Client: The site on this DUF4287 domain-containing protein mixes exposed aromatic rings with charged side chains, across both helices and strands. How can a minibinder cover the greasy patches while giving the polar groups partners?

The target is: MAIKSSNLAAIAKATGIEWDQWCSKLRAGGADKLTHKQIAELAFTHIPPAVDNPGWWAQSVAVAYEQQISRRLPGQAQDGTFQGSVSSTIDADLDTALERWVVCVQGRNEFNGHKLSEPARTSGSERWRYWRADFSDGTKAQVDIGLKGEKSSVAINITKAETPEQVSEWKSFWRQILAEFKG

The starting binder is: QDLSEDLTTKQVDILRSAALWAKDNLKVDNAEVFDYVLSTDPEDLKTLGKFMYQGPKKYIDEYLKEINQ

In silico complex, binder last:
Amino acid sequence: MAIKSSNLAAIAKATGIEWDQWCSKLRAGGADKLTHKQIAELAFTHIPPAVDNPGWWAQSVAVAYEQQISRRLPGQAQDGTFQGSVSSTIDADLDTALERWVVCVQGRNEFNGHKLSEPARTSGSERWRYWRADFSDGTKAQVDIGLKGEKSSVAINITKAETPEQVSEWKSFWRQILAEFKG
Amino acid sequence: QDLSEDLTTKQVDILRSAALWAKDNLKVDNAEVFDYVLSTDPEDLKTLGKFMYQGPKKYIDEYLKEINQ
Repeated sequence: MAIKSSNLAAIAKATGIEWDQWCSKLRAGGADKLTHKQIAELAFTHIPPAVDNPGWWAQSVAVAYEQQISRRLPGQAQDGTFQGSVSSTIDADLDTALERWVVCVQGRNEFNGHKLSEPARTSGSERWRYWRADFSDGTKAQVDIGLKGEKSSVAINITKAETPEQVSEWKSFWRQILAEFKG
Repeated sequence: QDLSEDLTTKQVDILRSAALWAKDNLKVDNAEVFDYVLSTDPEDLKTLGKFMYQGPKKYIDEYLKEINQ
């Protein structure tokens, strides 16, 4: 996710600390080698006491800082791989949406020219259903199906791609699958 | 309070649902936190601990109020 200037301005307004000052504070505290949780905790120690909802702004700072240090190119993750997503809303409940998704994809022996490394997996929680696949090119897909009122949100998250071009190819493929899935 | 304690499956479930709902229904200042929540593997969110749940609590409370109407 690319950092937007409006997000950095919101952090500065809420905290009273300009973004370049945040970067100095976090870098001085070793944030480049910290986990997200540790960066958020570090940011929290610097938020002035009068700031409303300081936990939210600490998380906001951590997200923005990680994006800056981890994402040198659009869609690039901290480990250097690339990610992206495509999504849609469908008029179905969670269980129906998952069943339709599985039926839509279960007949395929390859996706975007790549085979599954292992059988696709499903799981869920009270408000979410998941479908997960690992592909022979090393990329992964996680389909997140979540309640959206009486409908369901269906988001396909692409991770572990080696290049931004692979993400673009996978997005095109998954958009086609989503069109077929919706009917 | 122990902010390093893992989140439960239920807490992650609620956090992610609140993120999805709040992005569509509220004016969320710096919604990038919710993009992070929704793009992160739910199992990885558990290990981020209670601190991840504390920050967005305002929005979680709004979501829970809405679905209990």

Consultant: All structures and binding changes here are computed, and none is confirmed by measurement. Each design is compared with the incumbent, the best so far.

Client: What about methionine in place of Glu32, in the binder's second helix?

Consultant: That is expected to hurt badly. Glu32 hydrogen-bonds to target Asn7 and Gln67, and methionine leaves no reliable binding arrangement, plausibly because it cannot replace those polar bonds.

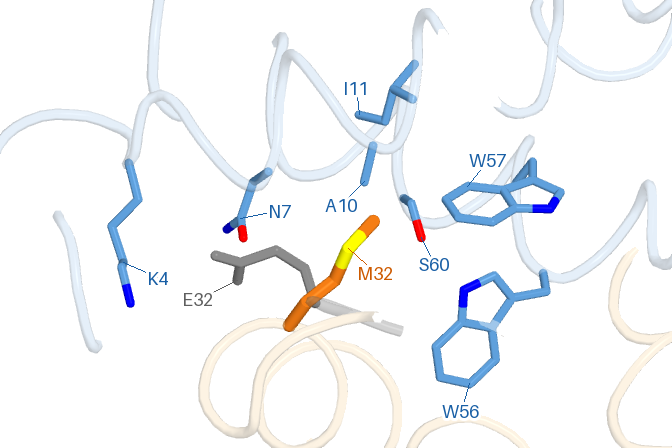
Methionine in place of Glu32 near target Lys4, Asn7 and Ser60, with the old side chain gray, the new one orange and target residues blue. Dashes in these pictures mark polar contacts in a single prediction; a bond that most other predictions lack is treated as absent in the text.

Client: And tyrosine in place of Arg16, aspartate in place of Glu32 and arginine in place of Ile67?

Consultant: Predicted binding is sharply reduced, with no dependable placement. Arg16, in the first helix, lies against target Trp128 and Tyr130 and forms a salt bridge with Asp144, which tyrosine cannot do. Aspartate shortens Glu32's reach, while Ile67 only grazes target Arg127. The blame cannot be divided.

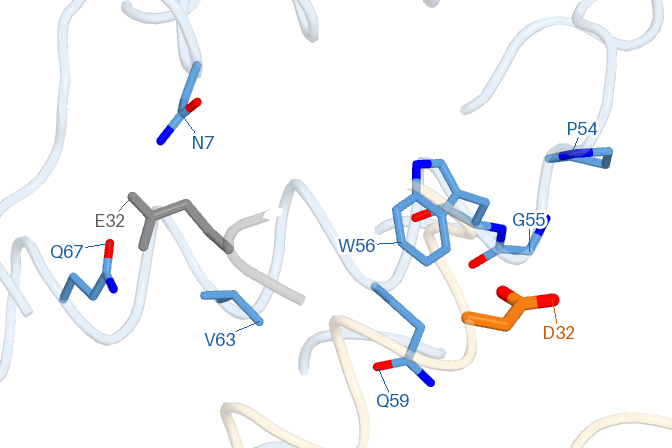
Aspartate in place of Glu32, overlaid on the earlier pose near target Asn7 and Gln67.

Client: Glutamate in place of Asp29, in the loop before the second helix?

Consultant: This is expected to help, and becomes the incumbent. The residue keeps its backbone hydrogen bond to target Trp56 and its contact with Trp57, and now reaches Ala10, probably through its extra methylene. Binder Glu32 also gains a salt bridge with target Lys4.

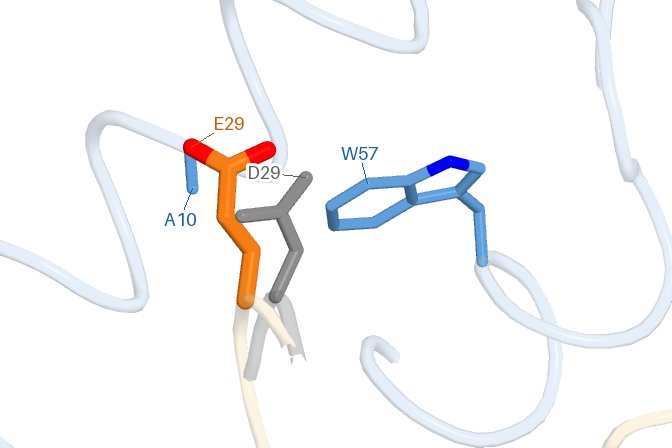
Glutamate in place of Asp29 beside target Ala10 and Trp57.

Client: Asparagine in place of Pro56, in the fourth helix?

Consultant: Predicted binding is essentially unchanged, so proline stays. Both rest against target Trp56. Asparagine adds a hydrogen bond to target Gln59, which may only repay the cost of shedding water.

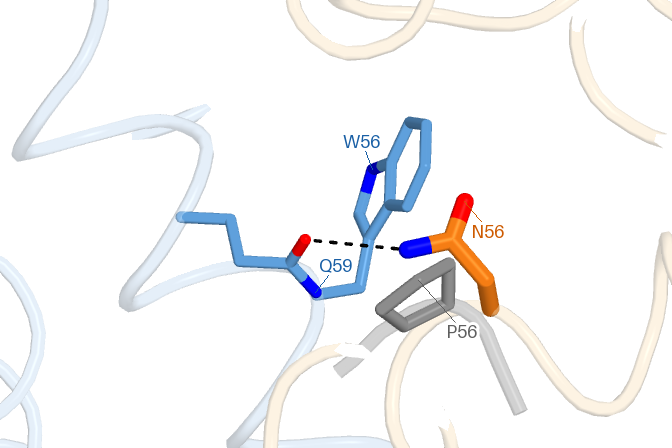
Asparagine in place of Pro56 beside target Trp56 and Gln59.

Client: Methionine in place of Asp13, in the first helix?

Consultant: It is predicted to destabilize the complex severely. Asp13 hydrogen-bonds to target Ser125 and the Arg127 backbone, and pairs with the Arg127 charge. With methionine the binder has no convincing position, suggesting that this network outweighs any repulsion from nearby target Glu126.

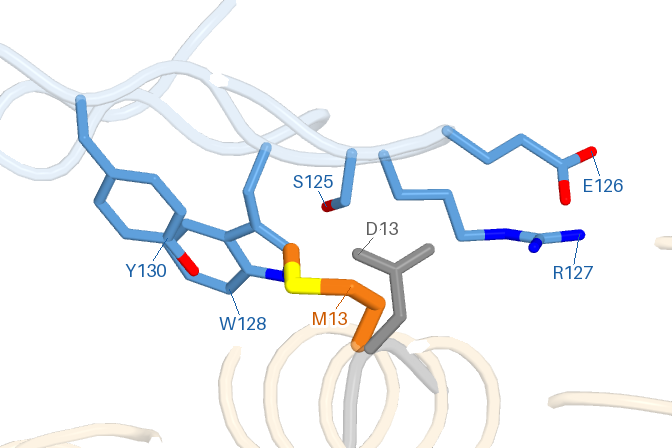
Methionine in place of Asp13, overlaid on the earlier pose near target Ser125, Glu126 and Arg127.

Client: Serine in place of Asp13, phenylalanine in place of Leu38 and methionine in place of Leu48?

Consultant: Predicted binding falls steeply, and the placement becomes uncertain. Serine can hydrogen-bond but cannot preserve the salt bridge to target Arg127. However, Leu38 touches target Trp128 and Leu48 touches Lys37, so replacing those could also contribute.

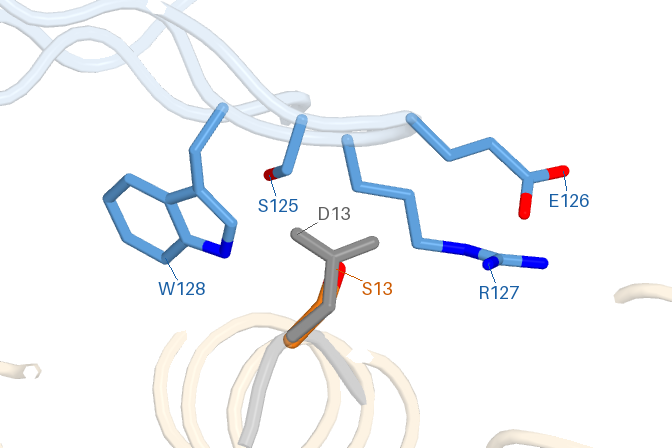
Serine in place of Asp13, overlaid on the earlier pose near target Ser125, Arg127 and Trp128.

Client: Leucine in place of Phe51, in the fourth helix?

Consultant: Predicted binding is greatly improved, making this the incumbent. Phenylalanine contacts target Ala40, Phe44 and Ala58. Leucine trades Ala58 for Glu41, and its backbone hydrogen-bonds to target Gln59. Binder Leu3 also settles against Phe44. The smaller, branched side chain may let these surfaces fit more closely.

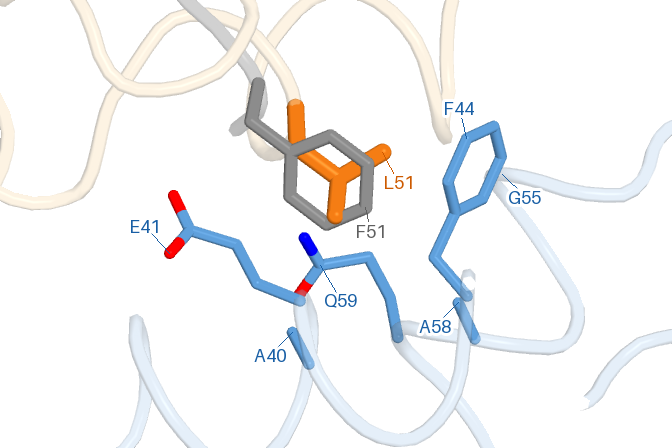
Leucine in place of Phe51 among target Ala40, Glu41 and Phe44.

Client: Phenylalanine in place of Tyr59, further along that helix?

Consultant: It is expected to hurt considerably. Tyrosine rests on target Trp56, whereas phenylalanine finds no stable contact here. Binder Glu29, Asn30 and Glu32 also lose interactions with target Trp56, Asn7 and Lys4, respectively. The tyrosine has no hydrogen bond to the target, so the contacts leave the hydroxyl's role unexplained.

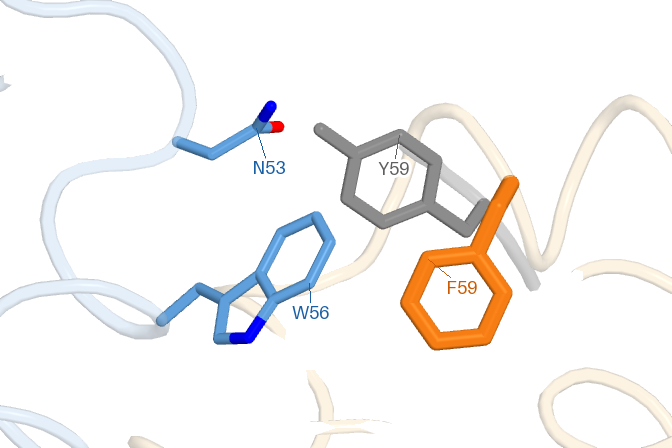
Phenylalanine in place of Tyr59 near target Asn53 and Trp56.

Client: Phenylalanine in place of Pro56?

Consultant: Predicted binding is reduced. The ring touches target Trp56, as proline does, and binder Thr47 and Leu48 gain contacts with target Lys37. But binder Glu29 and Leu51 lose their backbone hydrogen bonds, and Glu32 its salt bridge. In this setting, the added bulk may displace other parts of the interface.

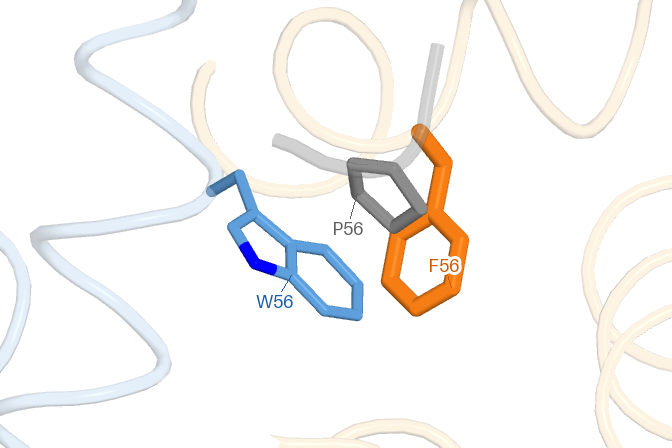
Phenylalanine in place of Pro56 beside target Trp56.

Client: Phenylalanine in place of Ser4, near the binder's amino terminus?

Consultant: A large destabilization of the complex is predicted. The backbone hydrogen bond to target Lys37 survives and the ring adds contact with Lys37 and Glu41, but binder Glu32 loses target Lys4. Covering charged residues with a greasy ring may be costly, though the contacts hardly explain so large a drop.

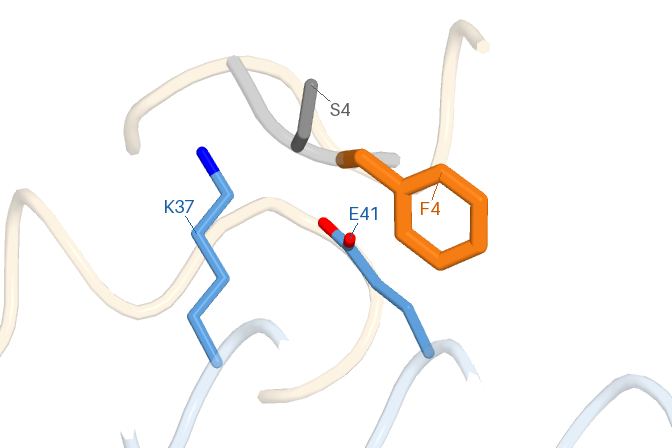
Phenylalanine in place of Ser4 beside target Lys37 and Glu41.

Client: Aspartate in place of Leu48, with phenylalanine in place of both Pro56 and Tyr59?

Consultant: Together they are predicted to stabilize the complex, and all are carried into the new incumbent. Both rings lie against target Trp56, while Asp48, in the third helix, only brushes target His36, where leucine packs, and Lys37. The binder's loop rearranges: Val28 and Glu29 give up their Trp56 contacts, Glu29 reaches target Ser6, and Asn30 exchanges Trp57 for Ile11 and a backbone hydrogen bond with Asn7.

Each phenylalanine alone is expected to hurt, so the effects depend on context. The rings may accommodate each other, or Asp48 may matter, but no design separates those possibilities.

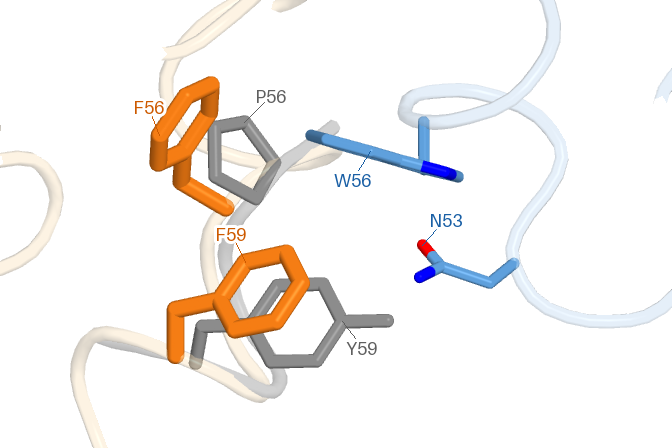
Phenylalanine in place of both Tyr59 and Pro56 near target Asn53 and Trp56.

Client: Aspartate in place of Leu20, with tyrosine in place of both Glu32 and Leu51?

Consultant: Predicted binding is much reduced. Asp20 gains a salt bridge to target Lys148 but abandons leucine's packing on Trp128 and Ser153. Tyr32 spreads over the target's helices, losing the Lys4 salt bridge and Asn7 hydrogen bond. Tyr51 loses target Ala40, and binder Leu3 leaves Phe44. Any of these could outweigh the gains.

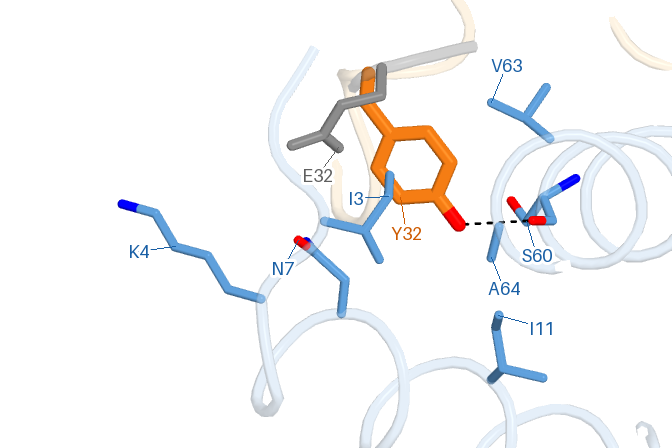
Tyrosine in place of Glu32 near target Ile3, Asn7, Ser60 and Val63.

Client: Methionine in place of Ile14, in the first helix?

Consultant: It is expected to make little difference, and isoleucine stays. Contact with target Arg127 thins, while binder Asp13 gains a hydrogen bond to the backbone of target Glu126. These shifts may offset each other.

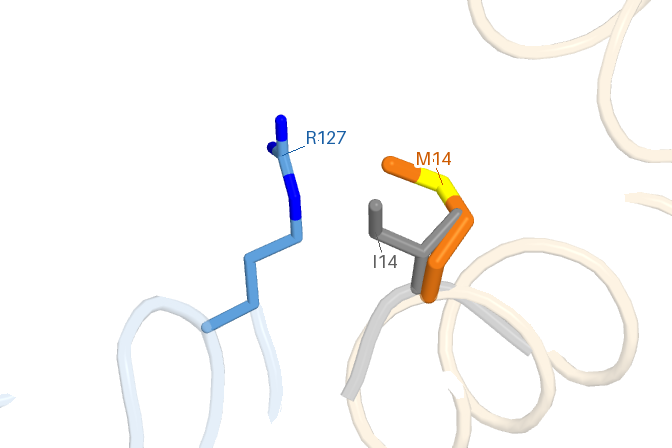
Methionine in place of Ile14 beside target Arg127.

Client: Threonine in place of Asp13, lysine in place of Glu29 and alanine in place of Gly55?

Consultant: The combination is expected to hurt greatly. The binder shifts: Thr13 no longer holds the network around target Arg127, Lys29 leaves target Ser6 and Ala10, and binder Arg16 loses its hydrogen bond to target Tyr130. Ala55 does touch the target's own Gly55, which the binder's glycine only skims. Losing Asp13 is a plausible cause, but it is not isolated here.

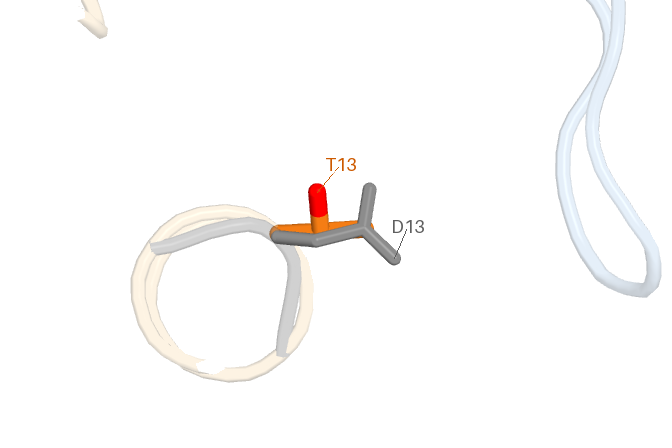
Threonine in place of Asp13, with the old binder overlaid on the new pose and no target residue close enough to draw.

Client: Leucine in place of Phe59?

Consultant: Predicted binding is reduced by a wide margin. Phenylalanine sits against target Trp56, but leucine makes no lasting contact, and binder Glu29 loses target Ser6. Leucine probably lacks the reach and flat face needed here.

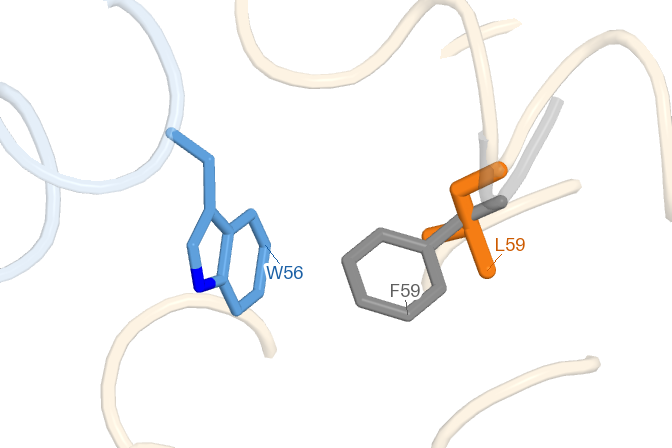
Leucine in place of Phe59 near target Trp56.

Client: Methionine in place of Ser17, glutamine in place of Phe34 and glycine in place of Asp48?

Consultant: This is predicted to destabilize the complex heavily, leaving no trustworthy arrangement. The changes remove Ser17's hydroxyl, the likely hydrogen-bond partner of target Trp128, and Phe34's ring from target Trp56. Asp48 has little contact to lose, but glycine could loosen its helix. Their shares are unknown.

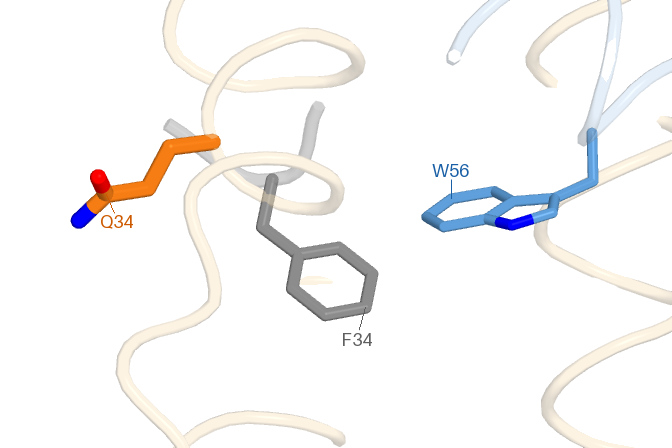
Glutamine in place of Phe34, overlaid on the earlier pose near target Trp56.

Client: Which design is best overall?

Consultant: The one carrying Glu29, Asp48, Leu51, Phe56 and Phe59, with predicted binding far better than at the start and a confidently modelled interface.

Its sequence is: QDLSEDLTTKQVDILRSAALWAKDNLKVENAEVFDYVLSTDPEDLKTDGKLMYQGFKKFIDEYLKEINQ

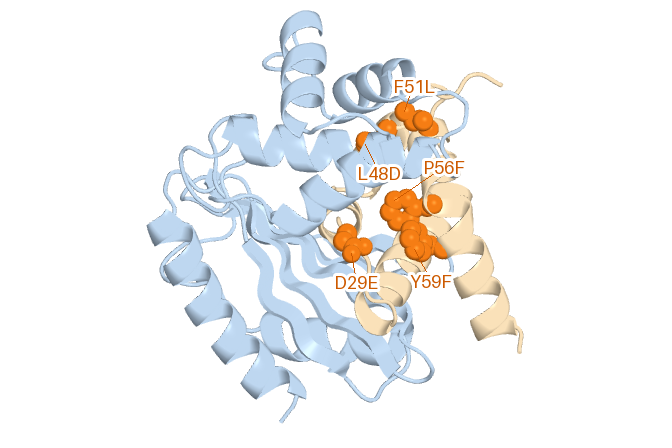
The final complex, with the target pale blue, the binder pale orange and side chains that differ from the start as orange spheres.

Client: What does this target want from a binder?

Consultant: The predictions favor acidic anchors: binder Asp13 at target Ser125 and Arg127, and binder Glu32 at target Lys4 and Asn7. They favor glutamate at binder position 29, leucine at 51 against target Phe44, and an aromatic at 59 against target Trp56, with phenylalanine there favored only alongside Phe56 and Asp48. Binder Arg16, Ser17, Leu20 and Leu38 around target Trp128, and Phe34 on Trp56, look worth keeping, though none is changed alone.

They disfavor replacing the acidic anchors with greasy side chains, adding a ring at binder position 4, or shrinking position 59 to leucine. Extra contacts alone do not ensure better predicted binding, so changes around target Trp56 are best judged together.